User: The site I'm looking at on a bacterial MscS domain-containing protein, a mechanosensitive channel protein, is awkward. Greasy residues on its helices, I24, W25 and L32, sit among charges of both signs: D18 and E28 are negative, while R22, K29, R63 and K64 are positive. A binder has to cover the grease without leaving those charges unpaired. The starting point is a nanobody, numbered sequentially along the chain.
Target: MDNRIENLSLKDLVELHDRIARRIWELEKGKLSEKLGEFQIGDRVNFQSEGKTVSGTVIRVNRKTLSVRSQEGYWYVAPWAVTKTS
Starting binder: QVQLQESGGGLVQAGESLRLSCAASGGTSSLAAMGWFRQAPGKEREFVASIILITGSTYAMDFVKGRFTISRDNSKNTLYLQMNSLKPEDTAVYYCAATYGRKGLDDEEEYLYWGQGTQVTVSS

Predicted structure:
Amino acid sequence: MDNRIENLSLKDLVELHDRIARRIWELEKGKLSEKLGEFQIGDRVNFQSEGKTVSGTVIRVNRKTLSVRSQEGYWYVAPWAVTKTS
Amino acid sequence: QVQLQESGGGLVQAGESLRLSCAASGGTSSLAAMGWFRQAPGKEREFVASIILITGSTYAMDFVKGRFTISRDNSKNTLYLQMNSLKPEDTAVYYCAATYGRKGLDDEEEYLYWGQGTQVTVSS
């Protein structure tokens, strides 16, 4: 069948859109995994919560987040939201 | 890079209301859906509600239906969770999340970007 967008049925357009979205998801997950690989247990980090800087230690590197222990408690934090401090 | 920042949590009495906000930044135009999850102490994180960004279609779990409303402000890239008639059982850390997919939105594995959470505590 002709693959030009204007020649696709509604059903085919929905399927194409879903495939594109899944591919973007896969690529972005790969970037997330690479970013998480920059961290290890014991790293000291800072991040923002409710307008305040929270300081803590990475205690686990999860599939999509870091587990961080701070004085305020336990956190799951996105790796792009933290800054290593040492 | 997409970043999410929740705010608006706090300590309230049973029966009161809170509105949570989630500010999204960093290349948000390709996102397809956003959602709210929560995690009570000692429990697994659970899905609360989701919204498909382009259509505005929403879905919420039965345990909050009629009490919580998910919405967003397109001009500010902000997702909201209006929580009414709060119960002690709603005590949890609430997380905002975002994804490029529009299926499986009750599954936390579908969401790539997460905020750090905001604490909601409902006293009896």
């Amino acid at each position: 069948m002709d693959n030009r967008i204007e020649n696709l049925s509604l059903k085919d357009l929905v399927e194409l859109h879903d495939r594109i979205a899944r591919r973007i998801w896969e690529l972005e997950k790969g970037k997330l995994s690479e970013k998480l690989g920059e961290f290890q247990i014991g790293d000291r980090v800072n991040f923002q919560s409710e307008g305040k800087t929270v300081s803590g230690t990475v205690i686990r590197v999860n599939r999509k987040t870091l587990s961080v222990r701070s004085q305020e408690g336990y956190w799951y934090v996105a790796p792009w939201a933290v800054t290593k401090t040492s | 890079q997409v970043q999410l920042q929740e705010s608006g949590g706090g300590l309230v009495q049973a029966g009161e209301s809170l509105r949570l906000s989630c500010a999204a930044s960093g290349g948000t135009s390709s996102l397809a859906a956003m959602g709210w999850f929560r995690q009570a102490p000692g429990k697994e994180r659970e899905f609360v509600a989701s919204i498909i960004l382009i259509t505005g279609s929403t879905y919420a779990m039965d345990f909050v239906k009629g009490r919580f409303t998910i919405s967003r402000d397109n001009s500010k890239n902000t997702l909201y969770l209006q929580m009414n008639s709060l119960k002690p059982e709603d005590t949890a850390v609430y997380y905002c999340a975002a994804t490029y997919g529009r299926k499986g939105l009750d599954d936390e594995e579908e969401y790539l970007y997460w905020g750090q959470g905001t604490q909601v505590t409902v006293s009896s």
How does it approach the site, and how are changes judged?

Expert: Mostly through its long CDR3 loop. In the model, binder Y100 and L112 cover target W25 and E28, R102 and K103 pair with D18, E109 pairs with R63 and K64, and E110 pairs with R22. Framework residues such as Q1 and Q116 touch the target's strands and W80. Everything here, structures and outcomes alike, is computed, not measured: each sequence change is judged by how a structure prediction model rates the resulting interface. The starting design is the first current lead.

User: Trial 1 makes four CDR3 mutations, T99->I + R102->F + E110->Y + L112->F. Compared with the current lead, does this version have improved binding to the target?

Expert: No, binding is predicted to decline, and by a large margin, so the starting design remains the current lead. Before, R102 pairs with target D18 and lies along H17, E110 pairs with R22, L112 covers W25, E28 and K29, and T99 only grazes W25. Afterwards the model cannot place the loop with confidence. One likely factor is that phenylalanine at 102 has no charge to offer D18, but four mutations at once leave the blame shared.

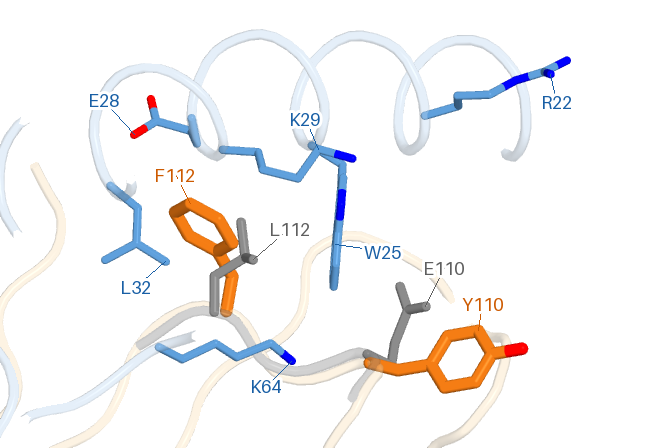
Binder mutations L112->F and E110->Y near target residues R22, W25 and K29, with the old side chains gray, the new ones orange and the target's residues blue. These views use one predicted model apiece and draw its polar contacts as dashes; the text goes by what most predictions agree on, which may be fewer bonds.

User: Trial 2 goes back to the lead and tries T99->R + E110->F. Good or bad for binding?

Expert: Bad, by prediction, though less drastically than trial 1; the lead stays. F110 gives up the salt bridge to target R22 and the backbone hydrogen bond to W25, and lies against W25 instead. R99 finds no lasting partner. The neighbors shift too: E109 trades its salt bridge with K64 for one with K29. The loop probably settles into a poorer arrangement, but the contacts don't say which mutation drives it.

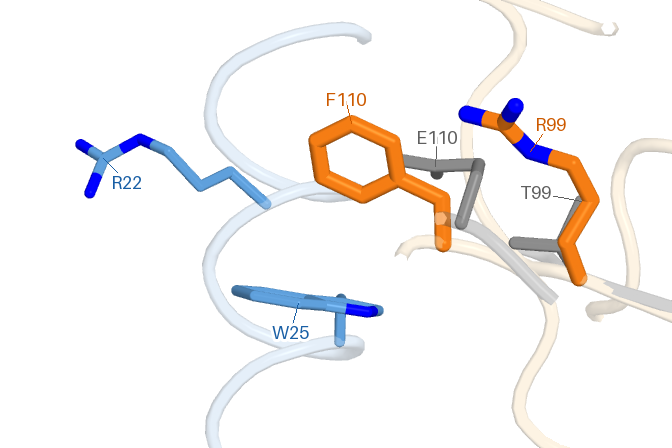
Binder mutations E110->F and T99->R near target residues R22 and W25.

User: Trial 3 is Y100->K + E109->F, still in CDR3. Is it likely to be harmful to binding?

Expert: Yes, likely very harmful in the model, and the lead is unchanged. Y100 starts out lying across target I24, W25 and E28, while E109 pairs with R63 and K64 and adds a backbone hydrogen bond to K64. With the pair replaced, no reliable placement emerges. A plausible reason is that lysine lacks the flat aromatic face that covers W25, while phenylalanine cannot answer two positive charges.

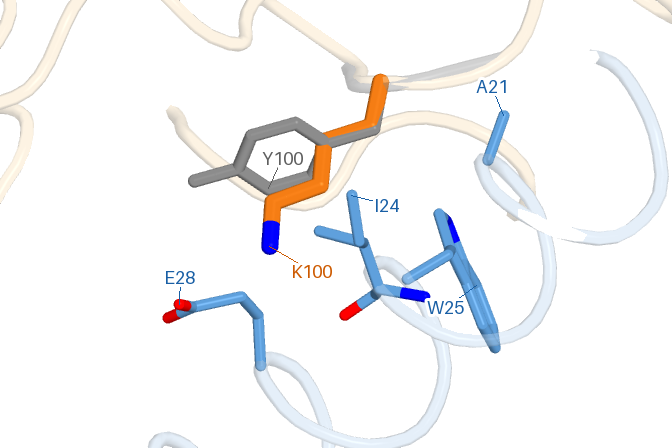
Binder mutation Y100->K, laid onto the earlier design's pose, near target residues I24, W25 and E28.

User: Trial 4 combines R102->Y + Y113->W. Does that weaken the interaction between the binder and the target?

Expert: Yes, the predicted interaction weakens greatly, and the starting design still leads. R102 loses its role as the positive partner of target D18. Y113, near the end of CDR3, begins with a hydrogen bond to E28 and contact with W80; tryptophan there is larger and differently shaped. The model loses its grip on the complex. The missing charge at 102 is a reasonable suspect, though the pair isn't separated.

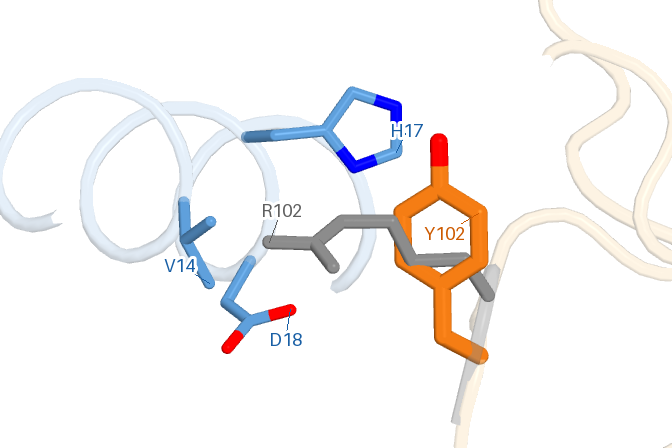
Binder mutation R102->Y near target residues V14, H17 and D18.

User: If the binder carried Y100->W + E110->D, as in trial 5, would its binding to the target get stronger?

Expert: No, it would weaken instead, and severely, according to the prediction; the lead holds. Both swaps look conservative: tryptophan is still aromatic, and aspartate is still acidic. Yet the confident placement against target I24, W25 and E28 disappears, along with E110's links to R22 and W25. Perhaps size is the trouble, since one side chain is bulkier and the other shorter, but the trial can't tell them apart.

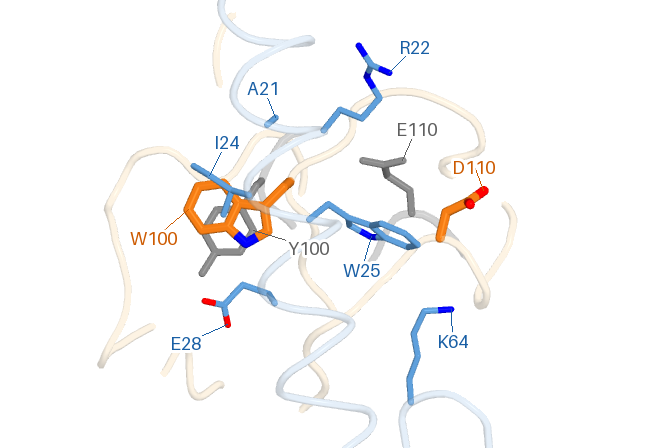
Binder mutations Y100->W and E110->D near target residues R22, W25 and E28.

User: Trial 6 moves along the loop to E108->S + Y111->K. Is an increase in affinity for the target expected?

Expert: No; a large decrease is expected from the model, so nothing is carried forward. E108 only grazes target K64 beforehand, while Y111 gives K64 a backbone hydrogen bond. Afterwards neither residue can be placed dependably. Lysine at 111 puts a new positive charge near K64 and R63, which probably repel it.

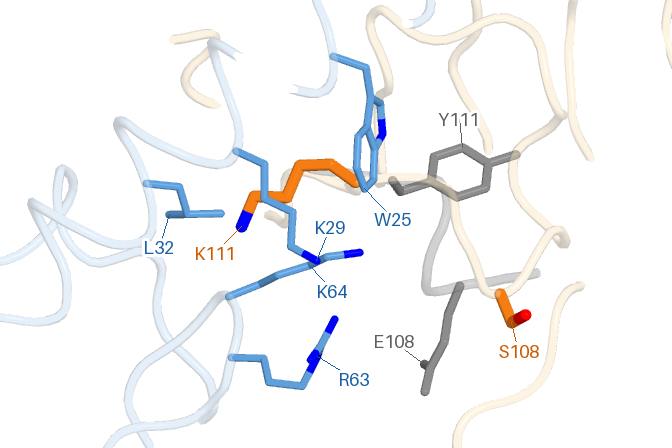
Binder mutations Y111->K and E108->S, laid onto the earlier design's pose, near target residues W25, R63 and K64.

User: Trial 7 tries Y100->N + L112->P. Set against the current lead, has binding to the target improved?

Expert: No, binding is predicted to decline sharply, and the starting design stays in front. Y100 and L112 both cover target W25 and E28, with L112 also reaching K29. Asparagine is small and polar, and proline is a rigid, smaller replacement for leucine. Losing greasy cover from both positions is the likely reason that the model no longer finds a dependable fit.

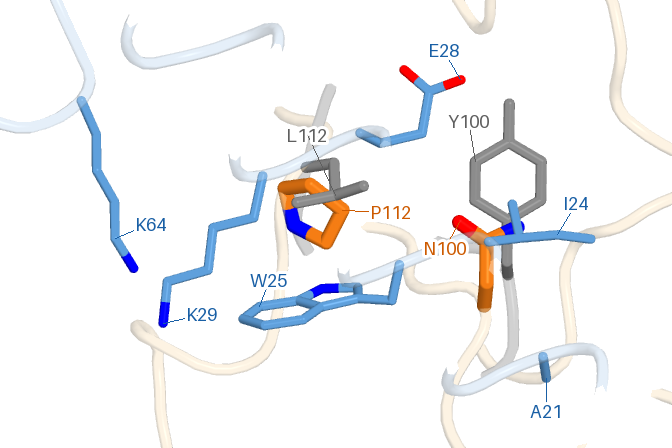
Binder mutations Y100->N and L112->P near target residues I24, W25, E28 and K29.

User: Trial 8 is G101->L + E108->W. Good or bad for binding?

Expert: Good, by prediction: it plainly beats the starting design and becomes the current lead. G101 has no steady contact at first, whereas L101 rests against target A21, R22 and W25. W108 makes a backbone hydrogen bond to K64, where E108 barely reached. In the framework, G8 gains a backbone hydrogen bond to E50, and Q116 touches V77. The extra greasy surface beside W25 probably helps, though the two mutations arrive together.

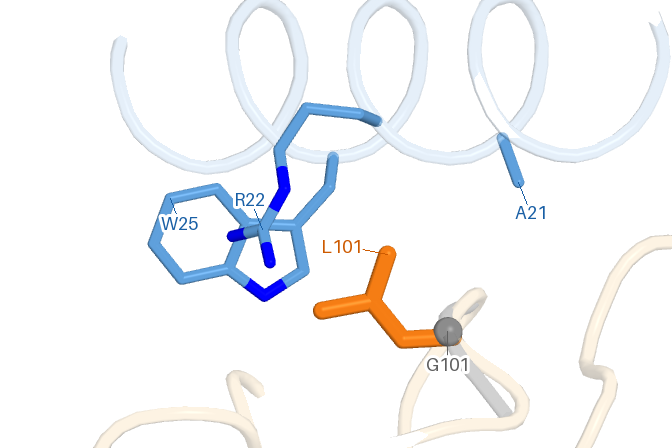
Binder mutation G101->L near target residues A21, R22 and W25.

User: From that new lead, trial 9 makes T99->L + R102->S. Is this likely to be harmful?

Expert: Yes, likely very harmful in the model, so the trial 8 design remains the lead. In that lead, R102 pairs with target D18 and also contacts and hydrogen-bonds to H17. S102 keeps none of this, and L99 finds no steady contact either. K103's salt bridge with D18 goes as well. Some contacts appear elsewhere, such as L112 against L32, but they don't compensate. Serine is probably too short, and lacks the charge, to replace arginine.

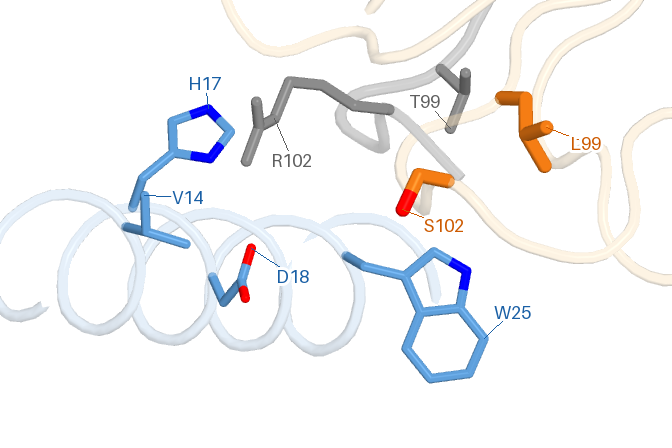
Binder mutations R102->S and T99->L near target residues H17, D18 and W25.

User: Trial 10 changes K103->Q + Y113->H on the current lead. Does it weaken the interaction?

Expert: No, the predicted interaction tightens plainly, and this design takes over as the current lead. Q103 swaps a salt bridge with target D18 for a hydrogen bond, while R102 still supplies D18 with a positive partner. H113 gives up the hydrogen bond to E28 and only brushes W80. Y100 lies more fully against W25. On paper the trade is mixed, so the contacts don't clearly explain the gain.

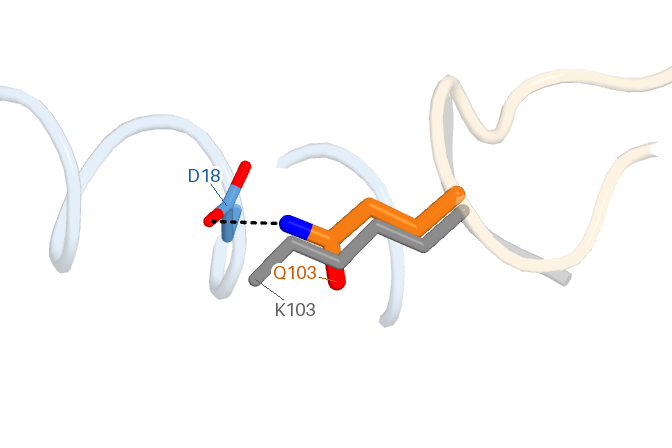
Binder mutation K103->Q near target residue D18.

User: If this lead carried L101->K + Y111->R, as in trial 11, would binding get stronger?

Expert: No, it would weaken instead, by a wide margin in the prediction, and the trial 10 design stays ahead. L101 sits against target A21, R22 and W25, and Y111 bonds to K64 through its backbone. Both replacements are positive and land near positive target residues, R22 and K64. Repulsion, along with lost greasy contact at 101, is the likely reason that no trustworthy placement survives.

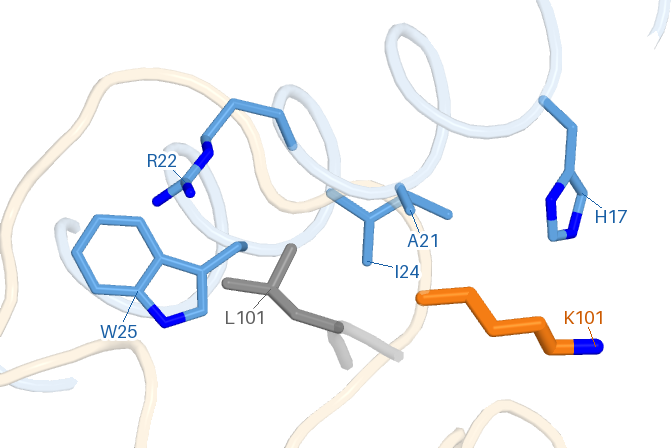
Binder mutation L101->K, laid onto the earlier design's pose, near target residues A21, R22 and W25.

User: Trial 12 spreads out: S30->I + A32->G in CDR1, with G104->P + E110->I in CDR3. Is affinity expected to increase?

Expert: Yes, a plain increase is expected from the model, and this four-mutation design becomes the current lead. I110 drops the salt bridge with target R22 but keeps the backbone hydrogen bond to W25, so that salt bridge seems dispensable. I30 just grazes I24, and positions 32 and 104 touch nothing steadily before or after. Y100 gains a hydrogen bond to E28, while Q103 loses its bond to D18. The contacts don't show which mutation matters most.

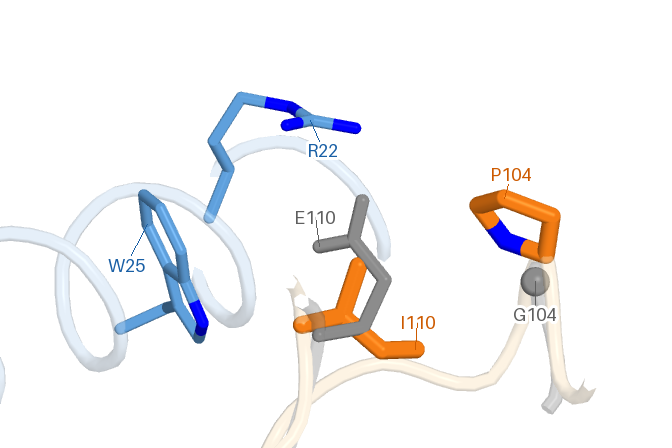
Binder mutations E110->I and G104->P near target residues R22 and W25.

User: Trial 13 tests R102->Y + Y111->N. Is binding better than in the current lead?

Expert: No, binding is predicted to decline heavily, so the trial 12 design still leads. Tyrosine at 102 again removes the positive charge that answers target D18, which probably contributes. Y111 contacts K64 only through its backbone, so the contacts don't reveal what its side chain does. With both changed, the model can't settle the complex.

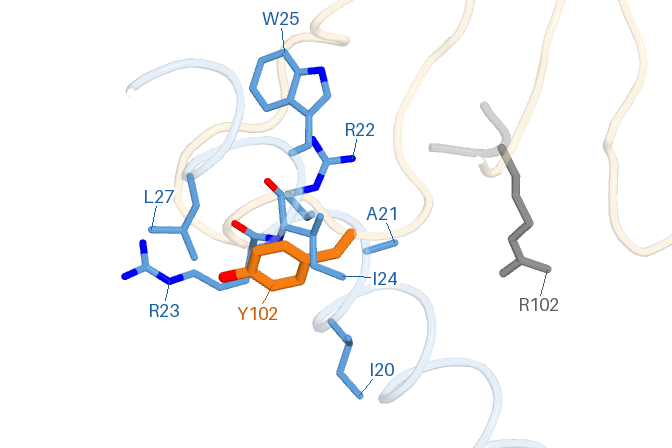
Binder mutation R102->Y, laid onto the earlier design's pose, near target residues A21, I24 and W25.

User: Trial 14 reworks the greasy part of CDR3 with T99->V + Y100->I + L101->I + L112->Y. Good or bad?

Expert: Bad, by a wide margin in the prediction, and the lead is unchanged. Y100, L101 and L112 together cover target W25, with reach to A21, I24, E28 and L32. The replacements are still largely greasy, yet the confident fit is lost. Shape probably matters here as well as greasiness: isoleucine has no aromatic ring to replace Y100's, and tyrosine is bulkier than leucine at 112.

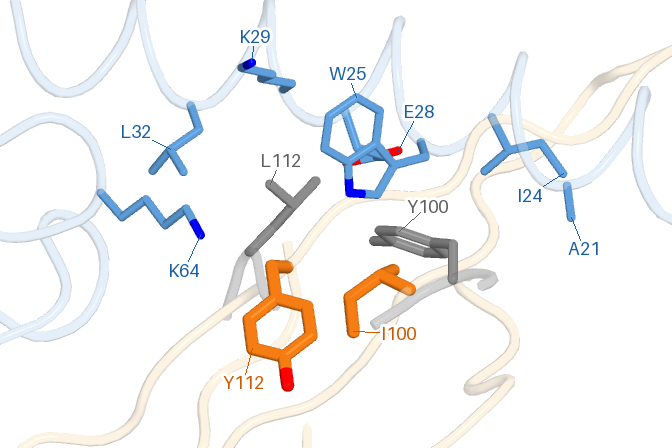
Binder mutations L112->Y and Y100->I, laid onto the earlier design's pose, near target residues I24, W25, E28 and L32.

User: Trial 15 pairs a CDR2 mutation with a CDR3 one, I54->M + L112->I. Is it likely to be harmful?

Expert: No, likely neutral: the model puts it about level with the lead, which therefore stays as it is. I112 keeps contact with target W25, E28 and K29 but lets go of L32. M54 now grazes H17, where I54 touched nothing steadily. Y100 loses its hydrogen bond to E28, and I30 leans on I24. Isoleucine matches leucine in size and greasiness, which probably explains why so little changes.

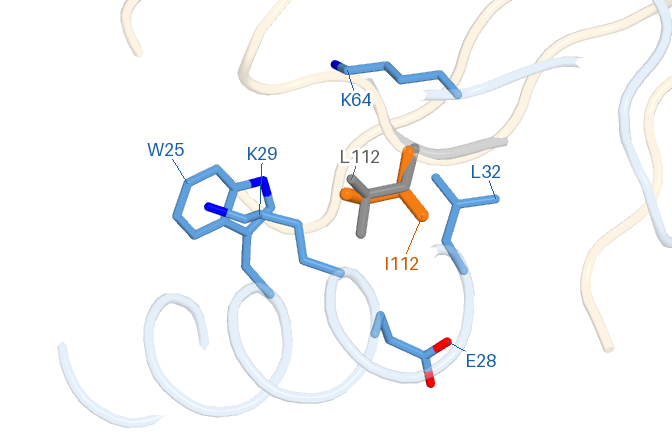
Binder mutation L112->I near target residues W25, E28, K29 and L32.

User: Trial 16 returns to the lead with Y111->R + L112->Y. Does it weaken the interaction?

Expert: Yes, the predicted interaction weakens greatly, and the trial 12 design keeps its place. L112 gives up a snug greasy contact with target W25, E28, K29 and L32 for a larger, more polar side chain, and R111 brings a positive charge toward K64. Either could plausibly disturb the loop, and the model finds no convincing placement with both.

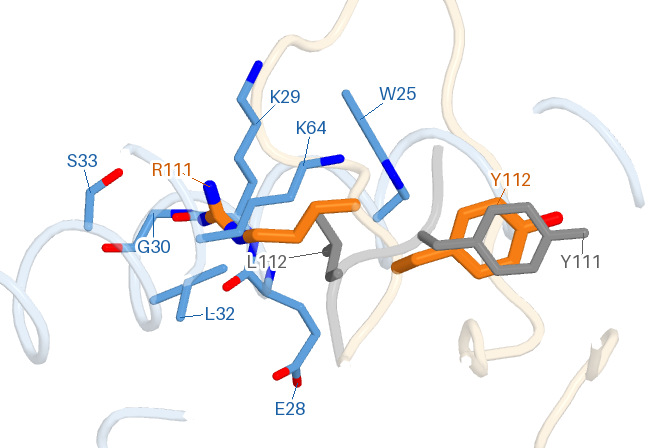
Binder mutations L112->Y and Y111->R, laid onto the earlier design's pose, near target residues W25, L32 and K64.

User: If the binder carried Y100->F + E109->D + I110->S + Y111->F, as in trial 17, would binding get stronger?

Expert: No, it would weaken instead, and strongly, by prediction; the lead remains. Surprisingly, most contacts persist: F100 still covers target I24, W25 and E28, D109 still pairs with R63, and the backbone bonds to W25 and K64 remain. F100 lacks the hydroxyl and so loses the hydrogen bond to E28, but trial 15 loses that bond too without a drop. L101 also slips off A21. These contacts don't account for so large a fall.

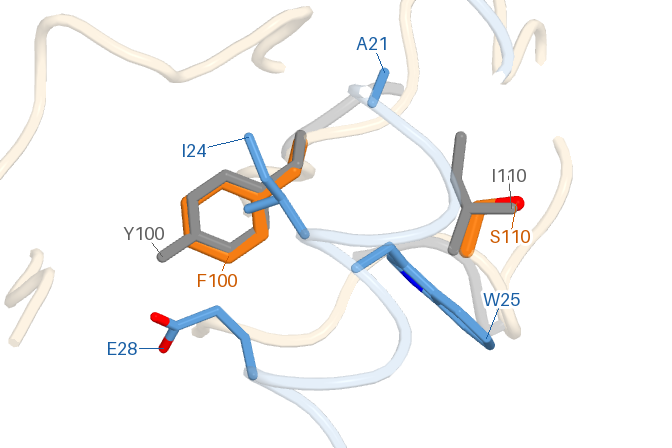
Binder mutations Y100->F and I110->S near target residues A21, I24, W25 and E28.

User: Trial 18 is I54->L + Y111->H. Is an increase in affinity expected?

Expert: No; a large decrease is expected from the model, and the trial 12 design is still the lead. I54 has no steady contact with the target, and Y111 reaches K64 only through its backbone, which histidine also has. The contacts therefore leave the loss of a dependable placement unexplained.

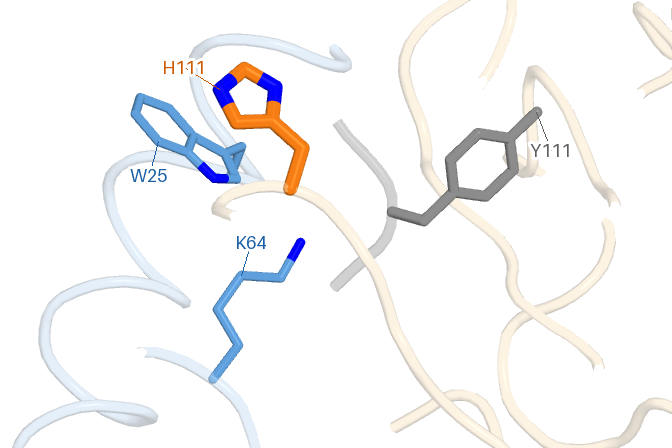
Binder mutation Y111->H near target residues W25 and K64.

User: Which design comes out best overall, then?

Expert: The trial 12 design, predicted to be far better than the start. It carries G101->L + E108->W, K103->Q + Y113->H, and S30->I + A32->G + G104->P + E110->I.
Final binder: QVQLQESGGGLVQAGESLRLSCAASGGTSILGAMGWFRQAPGKEREFVASIILITGSTYAMDFVKGRFTISRDNSKNTLYLQMNSLKPEDTAVYYCAATYLRQPLDDWEIYLHWGQGTQVTVSS

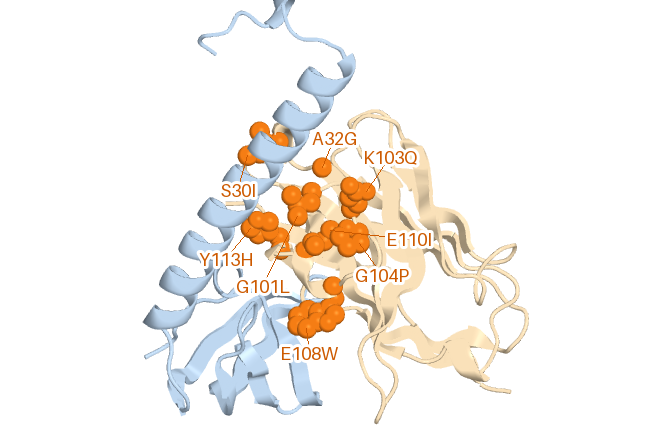
The whole final complex, with the target pale blue, the binder pale orange and the side chains that differ from the start shown as orange spheres.

User: So what does this target want from a binder?

Expert: The predictions favor a CDR3 that covers target W25 with well-shaped greasy side chains and meets D18 with a positive charge. At 100, keep tyrosine: lysine, tryptophan, asparagine, isoleucine and phenylalanine all appear in losing sets, though never alone. At 101, leucine suits the patch by A21, R22 and W25, while lysine looks risky. At 112, a mid-sized greasy residue fits. Leucine and isoleucine are both tolerated, whereas sets with phenylalanine, tyrosine or proline fall.

Arginine at 102 looks like the anchor for D18 and H17, since every set that replaces it drops sharply. An acid at 109 suits R63 and K64. By contrast, the acid at 110 can go: isoleucine sits there in the best design, its backbone still bonded to W25. Tryptophan at 108 is also part of the best design.

Tyrosine at 111 is best left alone. Every set that changes it fares far worse, and although added positive charge near K64 is a sensible thing to avoid, charge can't explain the losses with asparagine, phenylalanine or histidine. Because nearly all these mutations are tested in combination, the lessons for single positions are leads to check, and whether any of these designs really binds is still unknown.